Interviewer: A phenylalanine near the end of the target, the antitoxin ParD from Pseudomonadota, draws side chains from every helix of our 94-residue minibinder.

The target is: MISADLGKQLEGYVQQLVDAGRYGSKSEVLREGVRLIQDRETRLLALDAAIARGLADADAGRTEPAEEVFERLAKKYGA

The starting binder is: SREAILEALRRIRRHVRDPDSPAFQAVVGMVRHAHDTGGDGFLVRGLRAMRRAFRETLRRTGDAEAARRAAAEVAARMVERLIERYERLVEEEQ

The predicted pose of the binder on its target:
């Protein structure tokens, strides 16, 4: 069980969505909101981690000649 | 061939500013694993600039999507520079 104070404005918006029939309950609205936050956080973490890994690979010398990488990219993206 | 690379970069340019696109992900993957001549070169500097833009925008705004778009703008500038480079390389092979 979670207890949350959304504030007057957000609570009103949640009630609006339920009253309009867009969601079956306030809990459904909040559940979808948290799912959207999860998706956003996942994308944020993935991008930063990918960049960090690339920098670590470069520092360690774990890299390939650039044109070999670009040739694979060209094949993958249909040139 | 360098012509094939140039064509792929031009295709990537069309969508790279969208951080949800395969084009943006391809740029991130490309610069993660590539080495160019000169040590801490263009690709590594570009990756650092991308991370800096991402983190500074996130700190300033708290907006993860704005931060991702800022990183994609850096990626777009990198692609433009690569296109210019490969246009010259293709021309010189004539």

How should we read the trials?

Designer: Every structure and outcome is a model's prediction, with no laboratory measurement behind it. Each trial changes binder residues in the template, the best design so far.

Interviewer: What about Leu43→Trp and Leu47→Met, in helix 3?

Designer: Binder Leu43 touches the target's Phe70, and binder Leu47 lies against its Ile51, Gly54 and Leu55. The ranking hardly moves, so the template stays. Trp43 finds no lasting partner, while Met47 keeps Ile51 and Leu55, apparently a workable hydrophobic substitute.

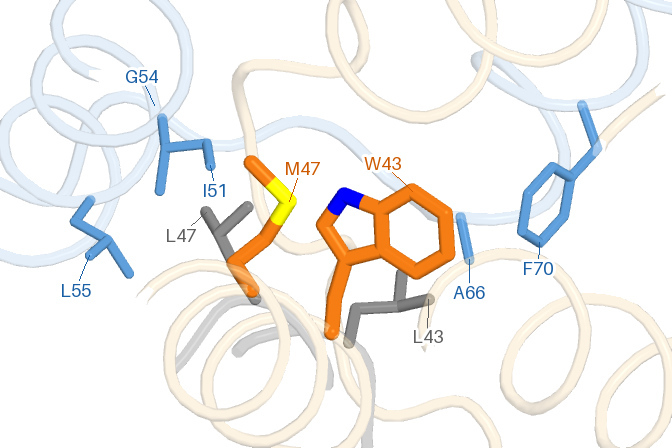
Leu43→Trp and Leu47→Met near target Ile51, Leu55 and Phe70, with old side chains gray, new ones orange and target residues blue. Each close-up shows one of several predicted models, with close polar atoms joined by dashes; only those that persist from model to model count as bonds in the text.

Interviewer: And Val28→Leu, in helix 2?

Designer: Val28 rests on target Leu47. The predicted effect is positive, and this becomes the template. Leucine keeps the same partner, and its longer reach probably fills the hydrophobic space more snugly.

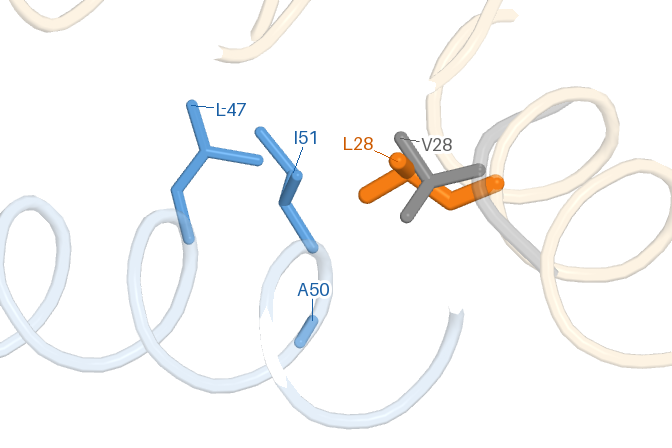
Val28→Leu beside target Leu47, Ala50 and Ile51.

Interviewer: What do Ala34→Glu and Asp36→Phe do in the following loop?

Designer: Ala34 nestles against target Ala66 and Val69, while Asp36 only grazes Ala66. The pair ranks worse and is dropped. The model cannot place the binder confidently. A charged glutamate may suit that nonpolar spot poorly, though Phe36 could also be responsible.

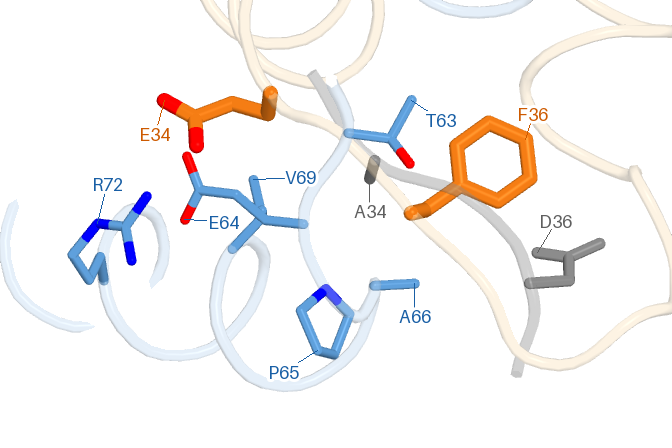
Ala34→Glu and Asp36→Phe laid onto the earlier pose, near target Ala66 and Val69.

Interviewer: Suppose we combine Ala34→Gln with Ile5→Thr?

Designer: Ala34 has those same partners, and Ile5, in helix 1, leans on target Phe70 and Glu71. Predicted binding is weaker, so neither is kept. No reliable pose emerges. Glutamine may crowd the loop, or threonine may offer Phe70 too little hydrophobic surface.

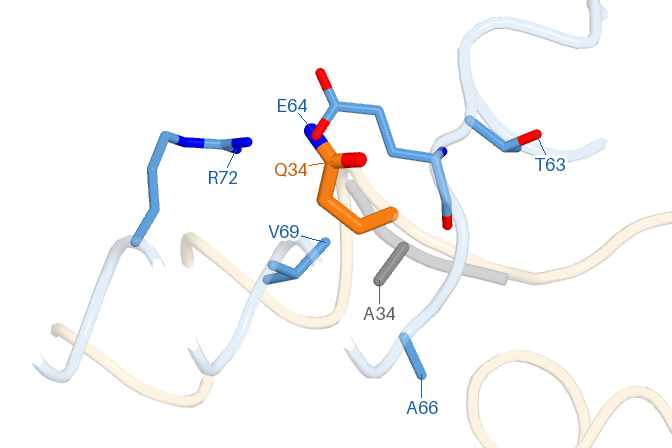
Ala34→Gln near target Ala66 and Val69.

Interviewer: How about Arg51→Ser, Arg68→Phe and Tyr86→Gly?

Designer: On the target, Arg51 touches Ile51 and Leu55, Arg68 touches Arg43 and Leu47, and Tyr86 touches Glu67 and Phe70. The set is predicted to destabilize the complex and is discarded. The binder's position becomes uncertain. Serine and glycine remove much packing surface, and glycine may loosen helix 4, but no single cause stands out.

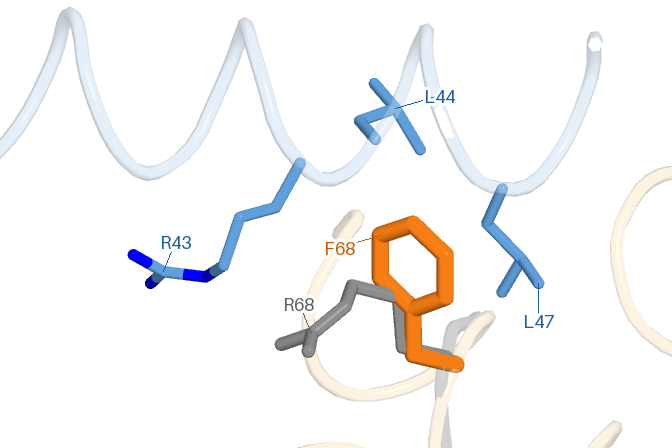
Arg68→Phe laid onto the earlier pose, beside target Arg43, Leu44 and Leu47.

Interviewer: What happens with Ala8→Tyr, Ala23→Thr and Ala34→Tyr?

Designer: Ala8 sits on target Ala74, Ala23 brushes Tyr77, and Ala34 meets Ala66 and Val69. The predicted effect is negative, leaving the template unchanged. Again the pose is unresolved. Each larger residue at 34 has accompanied this problem, suggesting limited room, though always alongside other changes.

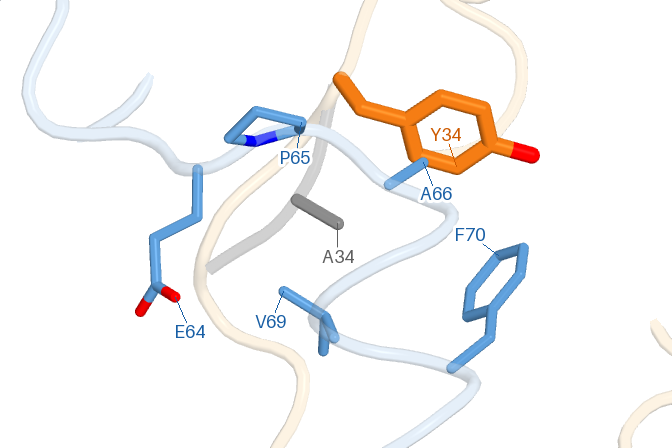
Ala34→Tyr laid onto the earlier pose, near target Ala66, Val69 and Phe70.

Interviewer: Where do Ala26→Asp, Gly29→Asn and Ala64→Pro lead?

Designer: In helix 2, Ala26 skims target Leu73 and Tyr77, and Gly29 has no regular partner. Ala64, early in helix 4, touches target Arg40 and Leu44. Together they are predicted to stabilize the complex, and all carry forward.

Asp26 lies against the target's Leu73, forms a salt bridge with Lys76 and hydrogen-bonds to Tyr77. Asn29 stays unengaged, and Pro64 keeps alanine's partners. The aspartate's polar bonds are a plausible explanation, although it is not tested alone.

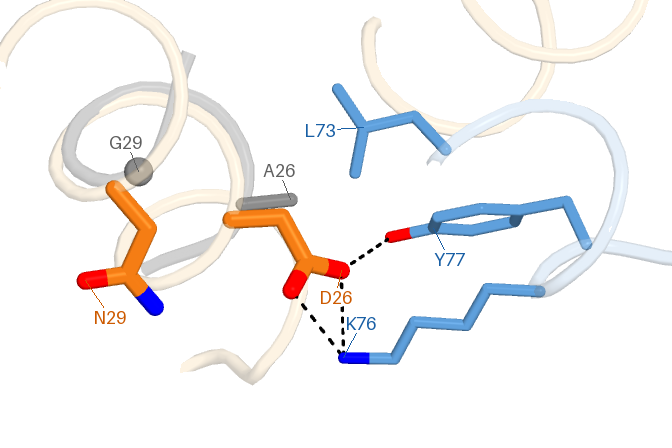
Ala26→Asp and Gly29→Asn near target Leu73, Lys76 and Tyr77.

Interviewer: What follows from Val31→Ile and Phe54→Leu?

Designer: Val31 makes no sustained target contact, while Phe54, in helix 3, covers target Leu44, Leu47 and Asp48. This ranks far better and becomes the template.

Leu54 keeps those partners, and Ile31 remains off the interface. Nearby, binder Arg51 gains a salt bridge to target Asp48, though binder Asp20 loses one to Arg43. The smaller leucine may let the helices settle together, but Ile31 could contribute from within the binder.

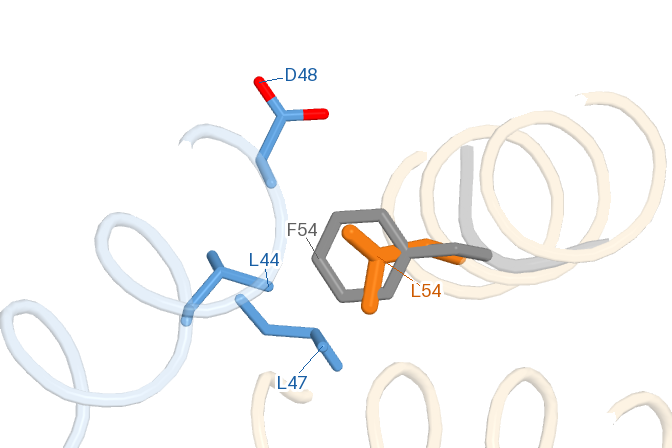
Phe54→Leu against target Leu44, Leu47 and Asp48.

Interviewer: What about Asp36→Glu alone?

Designer: Asp36 lies just within reach of target Ala66. The predicted effect is neutral, so aspartate stays. Glutamate is equally peripheral, and its extra length seems to find nothing useful.

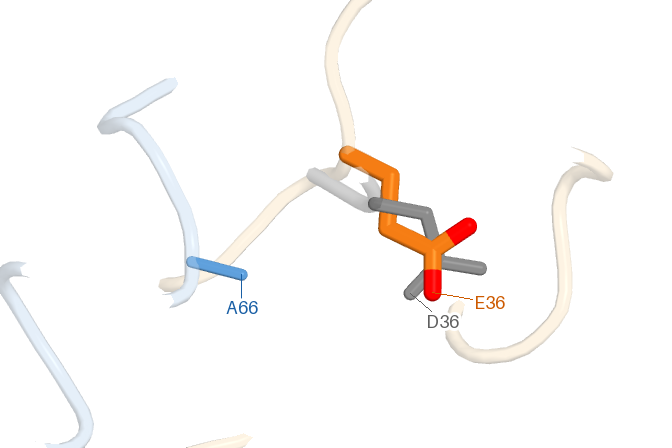
Asp36→Glu near target Ala66.

Interviewer: And Asp26→Ala, Leu28→Val and Arg51→Asn?

Designer: Asp26 bonds to target Lys76 and Tyr77, Leu28 touches Leu47 and Ala50, and Arg51 pairs with Asp48. Predicted binding is weaker, and the template holds. The binder adopts a different pose, with Val28 on target Ala66 and Val69 and Asn51 on Phe70. The lost salt bridges may have helped set its orientation.

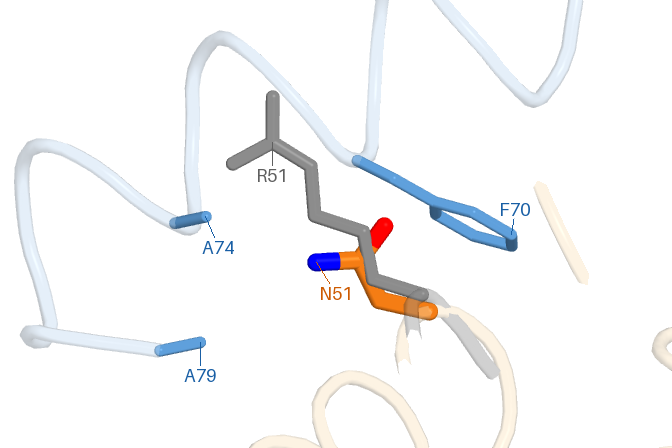
Arg51→Asn near target Phe70, Ala74 and Ala79, with the old binder laid onto the new pose.

Interviewer: How does Phe42→Tyr fare?

Designer: Phe42, in helix 3, has no consistent contact with the target. The design ranks about level, and the change is left behind. Tyrosine makes none either, so its hydroxyl presumably adds little.

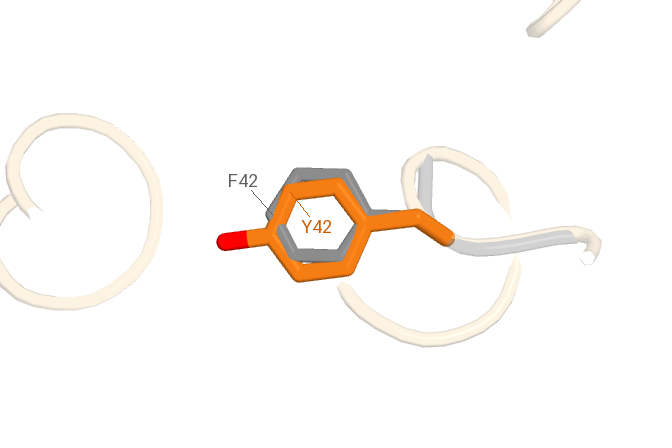
Phe42→Tyr, with no target residue close enough to draw.

Interviewer: What about Met30→Ala, His33→Ser and Glu65→Ile?

Designer: Met30 touches target Val69, Phe70 and Leu73. His33 makes a backbone hydrogen bond with target Glu64, and Glu65 a salt bridge with Arg43. The combination ranks better and is the new template.

Ala30 retains only Phe70, Ser33 preserves the backbone bond, and Ile65 rests against target Arg40. Binder Asp20 regains Arg43, and Thr37 reaches target Pro65, while some other contacts go. Smaller residues at 30 and 33 may let the loop settle, but the contacts give no clear explanation.

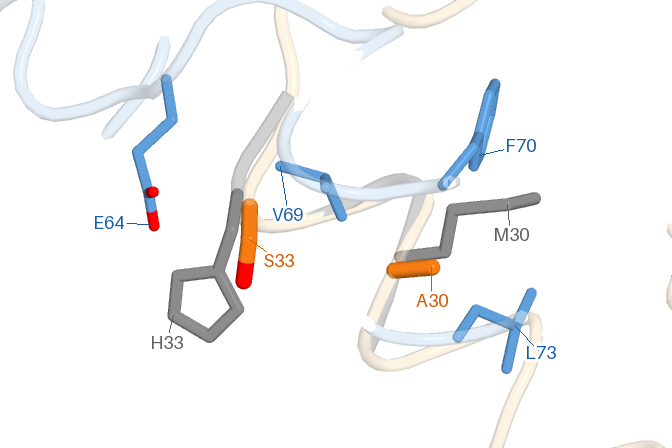
Met30→Ala and His33→Ser near target Glu64, Val69, Phe70 and Leu73.

Interviewer: What does Arg48→Phe do?

Designer: Arg48, in helix 3, lies against target Leu55. Predicted binding is essentially unchanged, so arginine remains. Phenylalanine touches the same leucine, suggesting that a ring serves about as well as arginine's hydrocarbon stem.

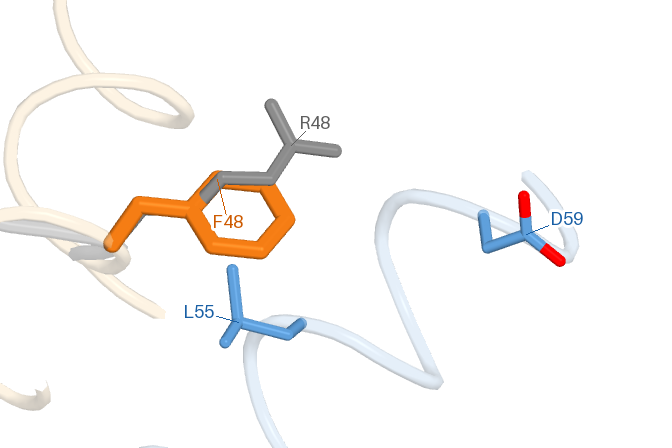
Arg48→Phe near target Leu55 and Asp59.

Interviewer: And Ser33→Ile, Leu54→Phe and Pro64→Lys together?

Designer: Ser33 holds the backbone bond to target Glu64, Leu54 covers Leu44, Leu47 and Asp48, and Pro64 touches Arg40 and Leu44. The predicted effect is strongly negative, and all are rejected.

Ile33 adds target Val69 and Lys64 gains a salt bridge to Glu41. However, Phe54 misses Asp48, binder Leu58 leaves target Leu44, and binder Arg32 loses its hydrogen bond to Ala50's backbone. Extra bulk may push the helices apart, consistent with the earlier result at 54 without isolating it.

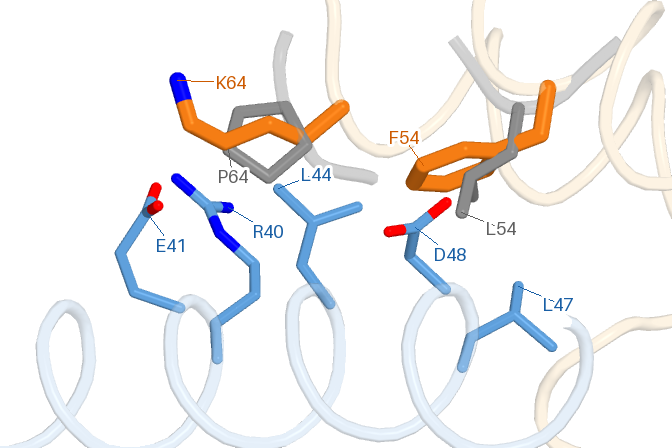
Leu54→Phe and Pro64→Lys near target Arg40, Glu41, Leu44, Leu47 and Asp48.

Interviewer: What comes of Arg2→Gly, Arg48→Ile and Arg55→Ile?

Designer: Arg2 and Arg55 form salt bridges with target Glu67 and Asp48, respectively, and Arg48 touches Leu55. The ranking is much the same, and the template stands. Both bridges disappear, while Ile48 keeps Leu55. Those charge pairs may be worth little, perhaps because water competes for them.

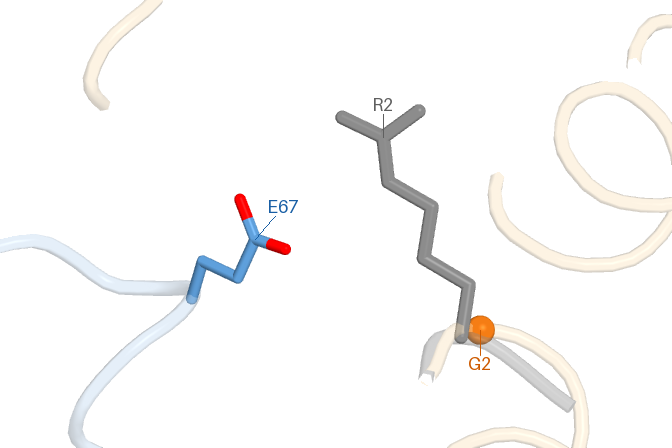
Arg2→Gly near target Glu67.

Interviewer: How about Ala71→Gln, in helix 4?

Designer: Ala71 makes only glancing contact with target Leu47. The variant ranks far worse, so alanine stays. Glutamine merely grazes target Ile51, while binder Phe24 loses target Leu47, and binder Ser1 and Arg32 lose hydrogen bonds. A longer, polar side chain probably disturbs tight packing beside this hydrophobic patch.

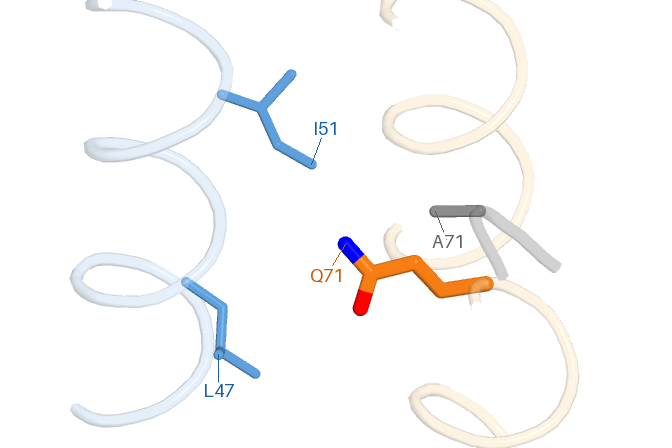
Ala71→Gln near target Leu47 and Ile51.

Interviewer: What does Asp36→Glu do on this template?

Designer: Asp36 still only brushes target Ala66. The predicted effect is negligible, and it is not adopted. Glu36 has no dependable contact and binder Thr37 loses target Pro65, apparently at little cost.

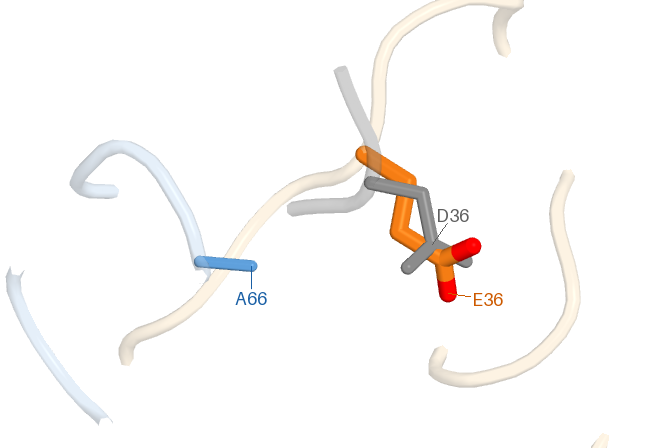
Asp36→Glu beside target Ala66.

Interviewer: And Arg11→Met with Arg68→Ala?

Designer: Arg11 lies on target Tyr77 and hydrogen-bonds to its backbone. Arg68 stretches across target Arg43, Leu44 and Leu47, despite sharing Arg43's charge. The pair is predicted to destabilize the complex and is set aside. Met11 keeps the packing without the bond, and Ala68 scarcely reaches the leucines. Either loss could explain the result.

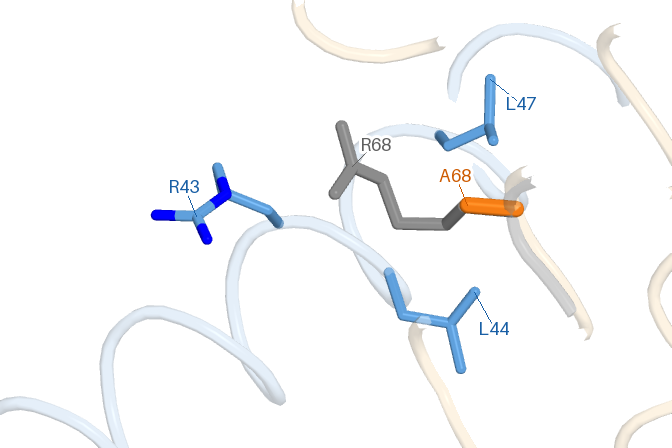
Arg68→Ala near target Arg43, Leu44 and Leu47.

Interviewer: Which design comes out best overall?

Designer: The one carrying Ala26→Asp, Val28→Leu, Gly29→Asn, Met30→Ala, Val31→Ile, His33→Ser, Phe54→Leu, Ala64→Pro and Glu65→Ile. It ranks far better than the start, with a confidently predicted interface.

Its sequence is: SREAILEALRRIRRHVRDPDSPAFQDVLNAIRSAHDTGGDGFLVRGLRAMRRALRETLRRTGDPIAARRAAAEVAARMVERLIERYERLVEEEQ

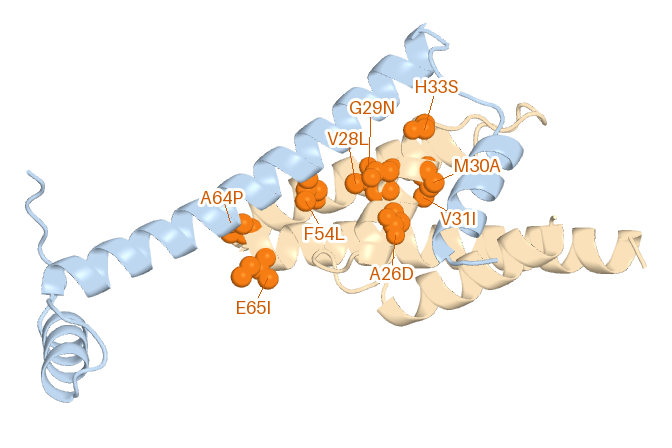
The final complex, with the target pale blue, the binder pale orange and side chains that differ from the start as orange spheres.

Interviewer: So what does this target want from a binder?

Designer: The predictions favor closely fitted hydrophobic cover in two regions. The target's Leu44, Leu47, Ile51 and Leu55 take binder Phe24, Leu28, Leu47, Met50, Leu54, Leu58 and the long stem of Arg68. Its Phe70 takes binder Ile5, Ala30, Leu82 and Tyr86. Leucine over valine at 28 is the one gain isolated by a single change.

Between those regions, binder residues 33 and 35 make backbone hydrogen bonds to the target's loop at Glu64. Favored designs also have Asp26 reaching target Lys76 and Tyr77, Arg11 bonding to Tyr77's backbone, and Arg51 pairing with Asp48. Binder positions 2, 42, 48 and 55 appear more tolerant.

The predictions argue against crowding. Keep binder position 71 small and, on less direct evidence, keep alanine at 34 and prefer leucine to phenylalanine at 54. Avoid trading close packing for an extra salt bridge.